The starting design was a nanobody, modelled against glycine cleavage system protein R from Alteromonadaceae with its CDR loops and one framework face resting on the target. Residues are numbered sequentially along each chain, without an antibody numbering scheme.

The target sequence was: MKHLVLTVIGKDRCGIVEQVASLVSQHQGNWSASSLQRLSGQFAGMVEVAVPAAKVDALREQLSQLADLYVQVVEASEEVIADEGKPCILNITANDRAGIIQEVTQALLSMGISINKIQSGVAPAPNWGGQLFHATLTLPELDENSIDQLTERLEALADDLMVDFSSSQQETTS

The starting nanobody was: DVQLQESGGGLVQAGGSLRLSCAASGSVSRLSYMGWWRQAPGKEREFVARISNSGRIALADSVKGRFTISIDSAENTLALQMNRLKPEDTAVYYCFANRGVPYWGQGTQVTVSS

Co-folded model of the target and the binder:
């Protein structure tokens, strides 16, 4: 079995995931990890599949022929999945402005902290006419000292920048 | 959800003091910050002060030395002590609380006359 990472992007339409999943299945592939979403009229993401080595070239060719989709196929080596501990969830909230993501990611880079996942958006502030930026970053497990240091660095970027940390535990606000 | 209720606004002469309060209710067990923003007529909103759940405080430069922020965590009640008020401090003051996303109060008017 070869492990492949597919990248998918195209104009959003019904049936994109079904088409890709059907081709993977037709090539005796196993769809495992994936992260795809609609954003601004586009549909995009990544899919990990395991496919028999003899089927890789045929699958790649058929994926390239899908209408209105760009699919790239990258071969990945098998990797030993180490126990990473509990992922750290970083939430950022601030007034929307240019450069927030660059500043936050630079702080993480300066501390050698990888970003496993990032989601962000802008929404109107309640009760008044500003725009709020928010981001959720999934980071590796961090110890308390690293969390404190990162918090201080992020708070120093701007007075309006607010930082929330949680472990992999889901928060519910209802 | 988090509900916020501000109180303590009013009219005061320059050089005077006011104390604003904000009571938080609802899903308050994991608030990470509470604080204050303000908006003067015709201006963009402006950060005033925040306090984190671990007690870290940030104040805007324009209010340092004059304003003090504190929280009663047992009652989830935020206070802003405003001293040596200036006409430039005239604004609607909004309480905020953050729990992954921000929550805002309705605001309380502070008017500082010269």
């Amino acid at each position: 079995m070869k492990h492949l990472v597919l990248t998918v992007i195209g104009k959003d339409r019904c049936g994109i995931v079904e088409q890709v999943a059907s081709l993977v299945s037709q090539h005796q592939g196993n769809w495992s990890a994936s992260s795809l979403q609609r954003l601004s009229g586009q549909f995009a993401g990544m899919v990990e599949v395991a496919v028999p080595a003899a089927k890789v070239d045929a699958l790649r060719e058929q994926l390239s022929q899908l209408a209105d989709l760009y699919v790239q196929v990258v071969e990945a080596s098998e990797e030993v999945i180490a126990d990473e501990g509990k992922p750290c969830i970083l939430n950022i909230t601030a007034n929307d402005r240019a450069g927030i993501i660059q500043e936050v990611t630079q702080a993480l880079l300066s501390m050698g902290i990888s970003i496993n996942k990032i989601q962000s958006g802008v929404a109107p502030a309640p009760n008044w006419g500003g725009q709020l930026f928010h981001a959720t970053l999934t980071l590796p497990e961090l110890d308390e000292n690293s969390i404190d240091q990162l918090t201080e660095r992020l708070e120093a970027l701007a007075d309006d920048l607010m930082v929330d940390f949680s472990s992999s535990q889901q928060e519910t606000t209802s | 959800d988090v509900q916020l209720q501000e109180s303590g606004g009013g009219l005061v002469q320059a050089g005077g003091s006011l104390r604003l309060s904000c009571a938080a209710s609802g899903s308050v067990s994991r608030l990470s910050y509470m604080g204050w923003w303000r908006q003067a007529p015709g201006k963009e909103r402006e950060f005033v002060a925040r306090i984190s759940n671990s007690g870290r405080i940030a104040l805007a430069d324009s209010v340092k030395g004059r304003f003090t922020i504190s929280i009663d965590s047992a009652e989830n009640t935020l206070a802003l002590q405003m001293n040596r008020l200036k006409p430039e401090d005239t604004a609607v003051y909004y309480c905020f609380a953050n729990r992954g996303v921000p929550y805002w109060g309705q605001g309380t008017q502070v008017t500082v006359s010269s």

In this pose the binder's Y33, F96 and N98 gathered around target M162, on a strand whose D164 formed hydrogen bonds with binder S32 and G100. From CDR2, R56 made a salt bridge with E155 in a target helix, and R50 reached the backbone of the following loop. Framework residues W37, R45, Y94 and W104 lay against target W128. All structures here were computed, and every effect reflects a model's rating of the interface rather than a measurement. Each variant was built on, and compared with, the best design up to that point, called the current lead.

The first variant changed N to Y at position 98 in CDR3, where the asparagine had leaned on target M162. Predicted binding was stronger, and the variant became the current lead. The tyrosine spread across target T93, M162, V163 and D164, forming hydrogen bonds to the T93 side chain and the backbone of N91 and T93. A ring with a polar tip probably suited these strands by covering surface while satisfying polar groups, outweighing a lost backbone bond between binder W104 and target N127.

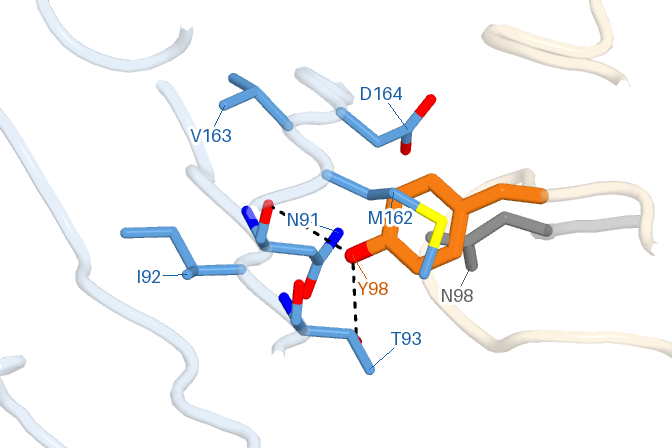
N to Y at position 98 beside target N91, T93 and M162 to D164, with the old side chain in gray, the new one in orange and target residues in blue. These views use one predicted model apiece and draw its polar contacts as dashes; the text goes by what most predictions agree on, which may be fewer bonds.

P to A at position 102 replaced a CDR3 proline that rested on target T93. The substitution was predicted to be neutral and was not kept. Alanine made no lasting contact, while the W104 backbone bond returned. The proline's contact seemed to contribute little.

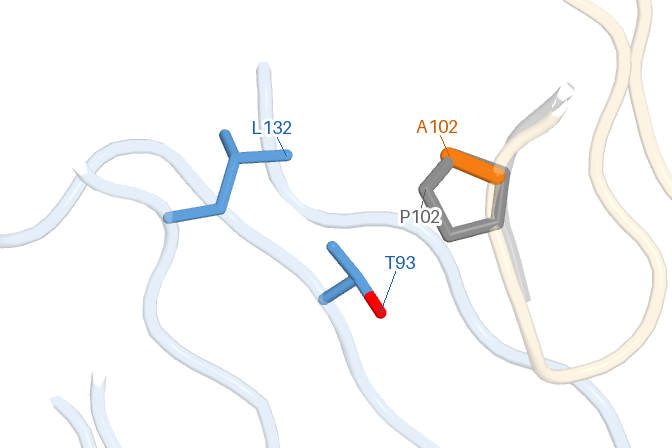
P to A at position 102, near target T93 and L132.

Another variant combined S to D at position 29, A to S at position 58 and Y to E at position 98. S29 had hydrogen bonded to target S174, A58 had grazed D159, and Y98 had spanned T93 and M162 to D164. Predicted binding was much weaker. Binder D29 made no stable contact, although S58 gained a hydrogen bond to D159. E98 still reached T93 and M162 but lacked the tyrosine's broad coverage and backbone bonds, a plausible part of the loss.

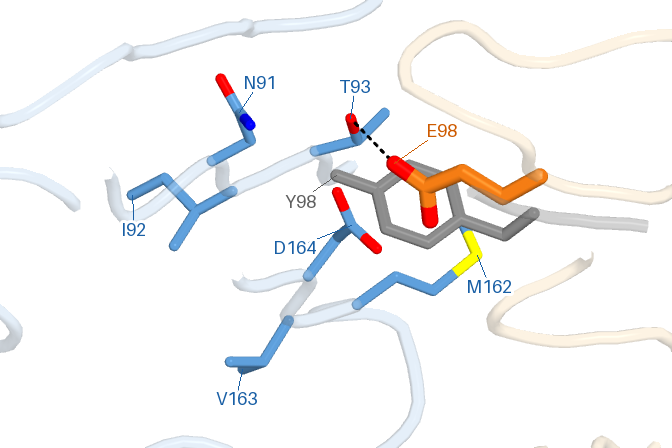
Y to E at position 98, with target N91, T93 and M162 to D164.

Y to E at position 98 was also paired with V to A at position 28, a CDR1 site with no regular target contact. Losing the tyrosine's hold on the strands in this setting was predicted to be strongly deleterious. A28 remained off the interface, and E98 placed its negative charge near target D164. Its presence in both variants implicated the glutamate, though it was never tested alone.

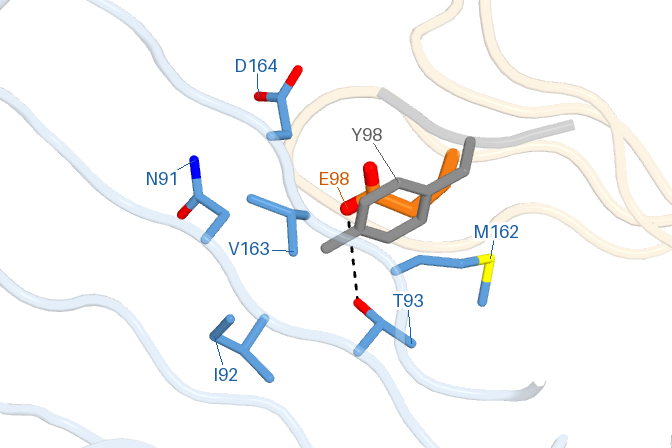
Y to E at position 98, alongside target T93, M162 and D164.

R to T at position 30, R to W at position 56 and G to D at position 100 were introduced together. The original residues had respectively touched target T172, paired with E155 and made a backbone hydrogen bond to D164. Predicted binding became far weaker, and the model could not place the binder reliably. Removing a salt bridge and adding an acid near D164 could each have been responsible.

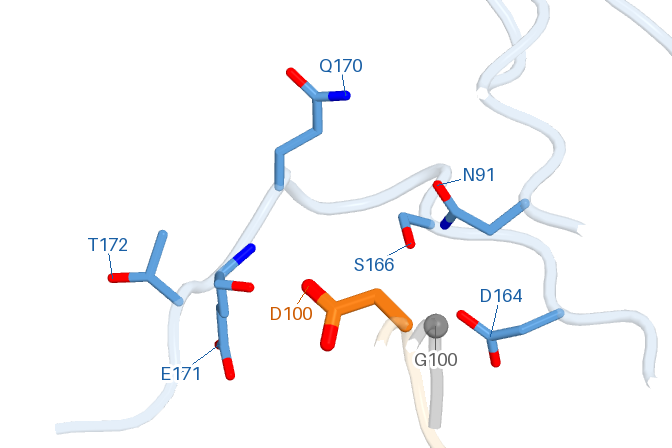
G to D at position 100, near target N91, D164 and S166.

The next variant carried R to S at position 30, P to I at position 102 and Y to D at position 103. R30 had lain against target T172 and P102 against T93, while Y103 had no consistent partner. The combination was predicted to be beneficial, and all three substitutions entered the current lead. I102 touched both T93 and M162, whereas S30 and D103 made no lasting contacts. Added hydrophobic packing was a likely explanation, but the credit could not be divided.

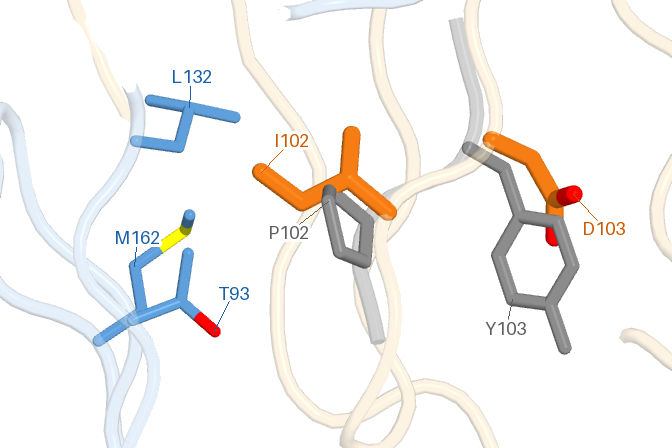
P to I at position 102 and Y to D at position 103, with target T93, L132 and M162.

S to P at position 32, R to Q at position 50 and G to R at position 100 followed. S32 had hydrogen bonded to target D164, and G100 had only brushed the strands. R50 had packed against E155 and M162 and bonded to the backbone of E155, A158, D159 and L161. The result was much weaker predicted binding. Proline lost the D164 bond, glutamine retained only the backbone bonds to D159 and L161, and R100 gained no firm contact. Binder Y98 also lost its bond to the T93 backbone, so the cost may have been spread across several sites.

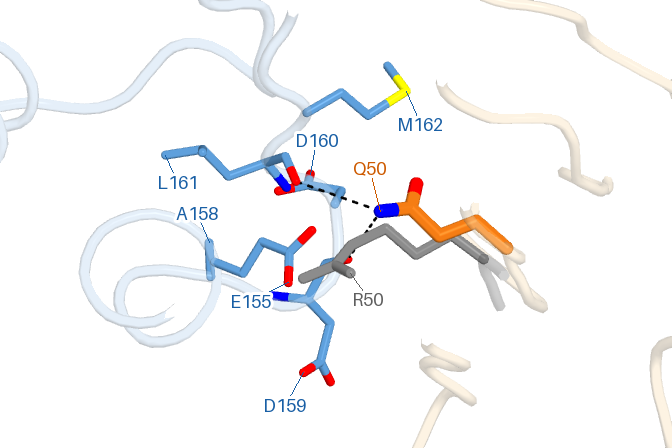
R to Q at position 50, beside target E155 and A158 to M162.

A to R at position 58 in CDR2 was combined with I to Y at position 102. The alanine had sat against target D159, and the isoleucine against T93 and M162. Predicted binding was stronger, making this the current lead. R58 formed a salt bridge with D159 and a hydrogen bond to the E155 backbone, consistent with a cation suiting this acidic region. Y102 kept the isoleucine's partners, and binder F47 reached M162, although F47 and R45 lost other contacts. Either substitution could have driven the gain.

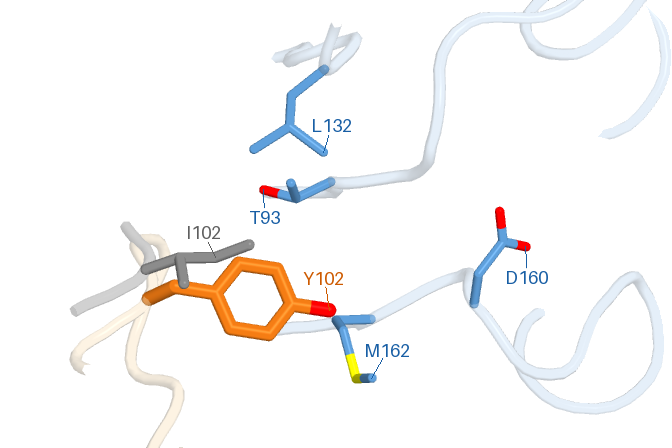
I to Y at position 102, among target T93, L132, D160 and M162.

Y to H at position 102 then altered only the ring lying on target T93 and M162. This was predicted to be deleterious. Histidine kept T93, but both it and binder F47 lost touch with M162. The smaller, more polar ring probably covered the methionine less well.

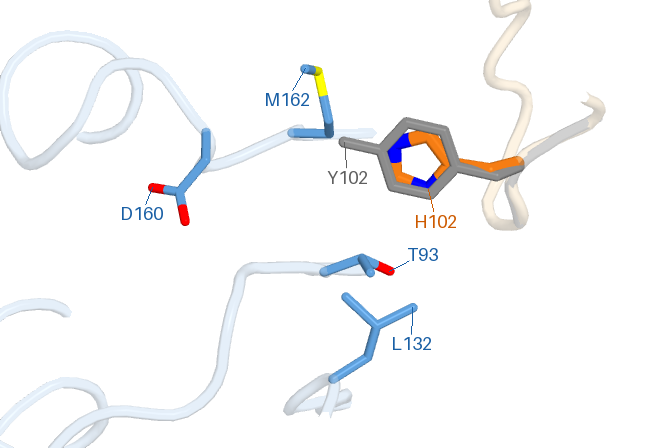
Y to H at position 102, near target T93 and M162.

A further variant joined V to I at position 28 and S to D at position 29, both without lasting contacts, to Y to W at position 98, where tyrosine packed on target T93 and M162 and bonded to the T93 side chain and backbone. Predicted binding was weaker. The CDR1 residues stayed unengaged. W98 covered more of the target but lost the backbone bond, while binder Y102 shifted from T93 to L132 and F47 left M162. The larger ring may have disturbed its neighbours.

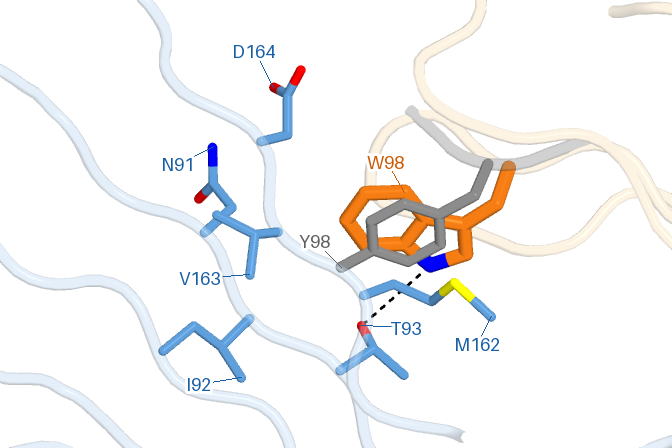
Y to W at position 98, over target T93 and M162 to D164.

In CDR2, R to P at position 50 accompanied R to K at position 56. R50 had touched target M162 and bonded to the D159 and L161 backbone, while R56 had touched E152 and paired with E155. The pair was predicted to be deleterious. Lysine preserved the salt bridge but not the E152 contact, and proline kept only M162. Proline cannot donate hydrogen bonds, which probably mattered, even though binder R58 shifted onto the loop backbone.

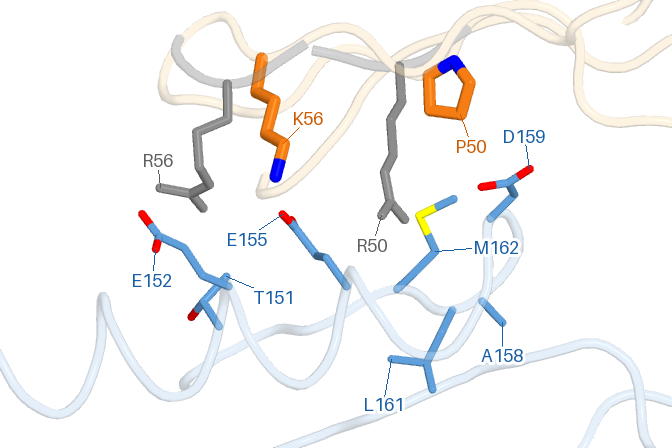
R to P at position 50 and R to K at position 56, with target E152, E155, D159, L161 and M162.

S to H at position 32 and G to T at position 100 replaced a serine bonded to target D164 and a glycine skimming N91, T93 and D164. Predicted binding was far weaker. H32 retained the hydrogen bond and T100 made only glancing contact, but binder F47 lost M162, Y98 lost the T93 backbone and Y102 lost T93. The added bulk may have unsettled CDR3.

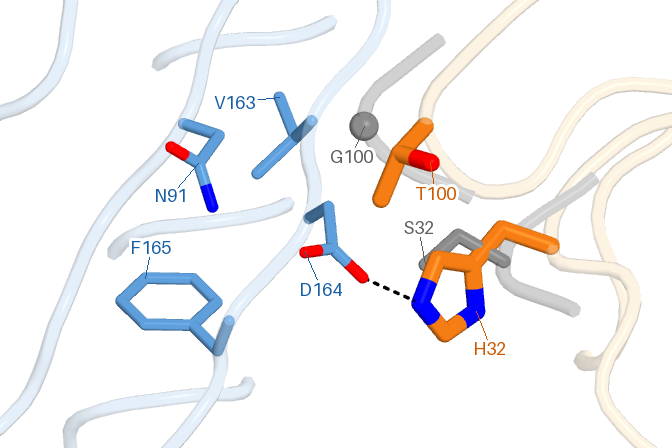
S to H at position 32 and G to T at position 100, near target N91, V163 and D164.

R to K at position 50 was tested alone, at the site touching target M162 and the D159 and L161 backbone. Predicted binding was essentially unchanged, and the current lead kept its arginine. Lysine reproduced these contacts, suggesting that either long, positively charged donor could serve.

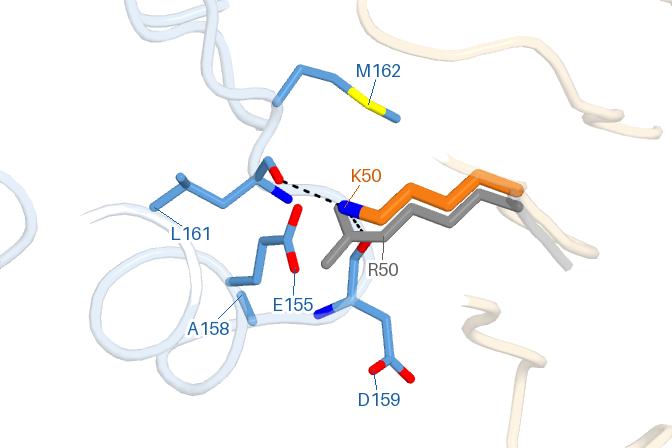
R to K at position 50, beside target D159, L161 and M162.

Y to D at position 33, R to S at position 50 and Y to R at position 102 changed residues that all touched target M162. Y33 had also hydrogen bonded to E155 and the V163 backbone. The combination was predicted to be severely deleterious, and no dependable pose emerged. Stripping the methionine's cover and bringing an acid near E155 were both plausible causes.

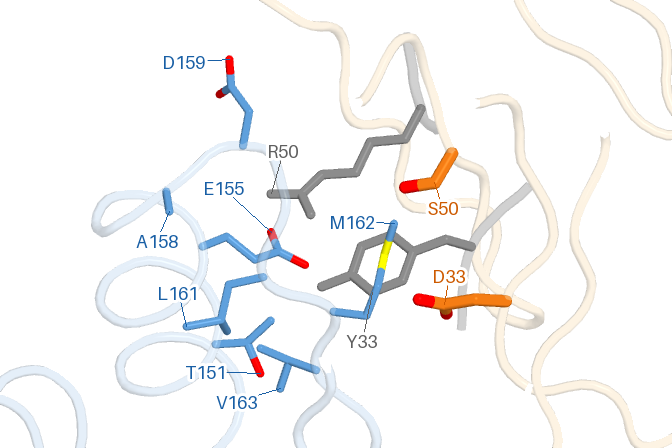
Y to D at position 33 and R to S at position 50, with target E155, D159, M162 and V163.

Y to W at position 98, the site over target T93 and M162, was next paired with D to Y at position 103, which had no regular partner. Weaker binding was predicted. Y103 remained unengaged, and W98 packed broadly but made no hydrogen bond to T93, while binder F47 again left M162. As before, extra surface did not appear to replace the tyrosine's bonding.

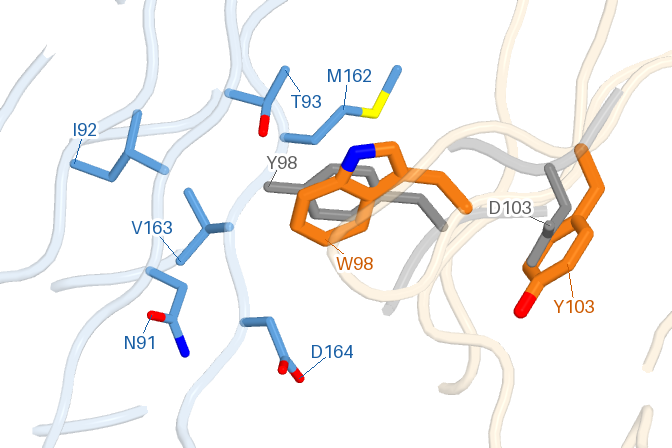
Y to W at position 98 and D to Y at position 103, with target T93 and M162 to D164.

F to I at position 96, Y to F at position 98 and Y to W at position 102 exchanged the CDR3 rings on target M162, the tyrosines also having touched T93. Predicted binding was markedly weaker. I96 scarcely reached M162, and F98, lacking a hydroxyl, lost the T93 hydrogen bonds. W102 kept its predecessor's contacts, which pointed tentatively to the other substitutions.

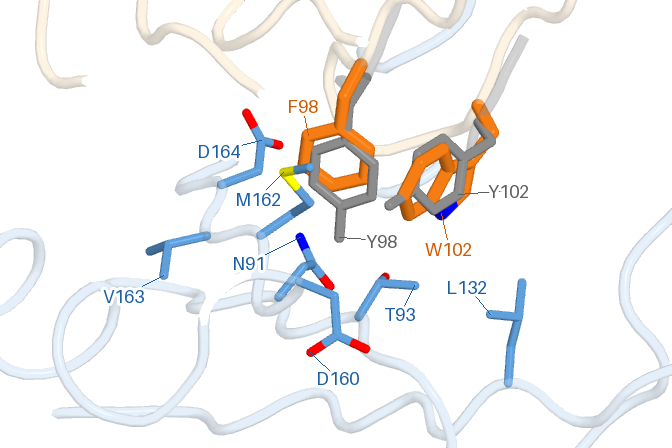
Y to F at position 98 and Y to W at position 102, around target T93, M162 and D164.

F to K at position 96 was combined with R to A at position 99. F96 had packed against target M162, while R99 had only brushed D164. These changes were predicted to be strongly deleterious, and the binder's placement became uncertain. A charge probably fitted poorly in the hydrophobic cluster, although the arginine's removal may have contributed.

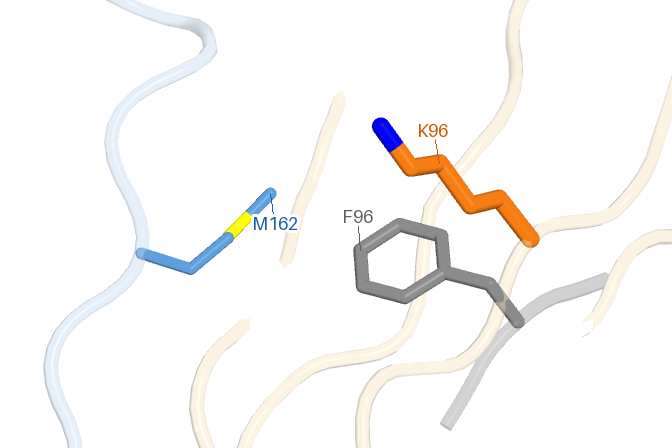
F to K at position 96, next to target M162.

The best design overall was therefore the lead established by A to R at position 58 and I to Y at position 102, which also carried S30, Y98 and D103. Its predicted binding was far stronger than that of the starting design, with moderate confidence in the modelled interface.

Its sequence was: DVQLQESGGGLVQAGGSLRLSCAASGSVSSLSYMGWWRQAPGKEREFVARISNSGRIRLADSVKGRFTISIDSAENTLALQMNRLKPEDTAVYYCFAYRGVYDWGQGTQVTVSS

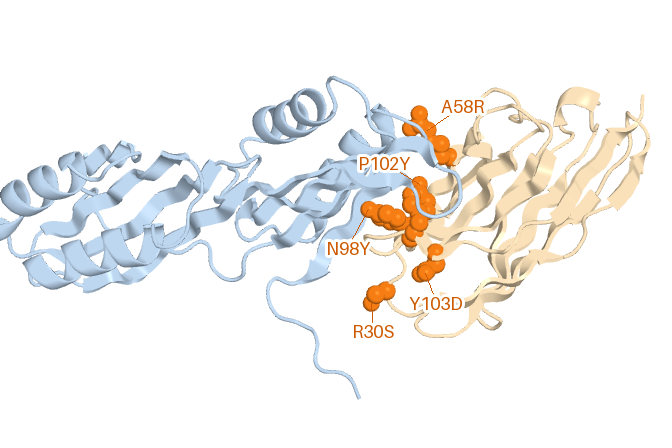
The final complex, with the target in pale blue, the binder in pale orange and side chains that differ from the start as orange spheres.

Taken together, the predictions favored aromatic cover of target M162 and T93 from binder Y33, F47, F96, Y98 and Y102, with the framework resting on W128. The clearest evidence was for tyrosine at position 98, offering both a ring and a hydrogen bond to T93, and for tyrosine over histidine at position 102. Along the acidic helix and loop, they favored long cations: arginine or lysine at position 50 for the target backbone, and arginines at positions 56 and 58 for E155 and D159. Beside D164, they favored keeping the small S32 and G100. Acids near target carboxylates, charges in the M162 cluster, tryptophan at position 98 and the loss of a donor at position 50 all appeared best avoided, though these cautions rested on variants carrying several substitutions at once.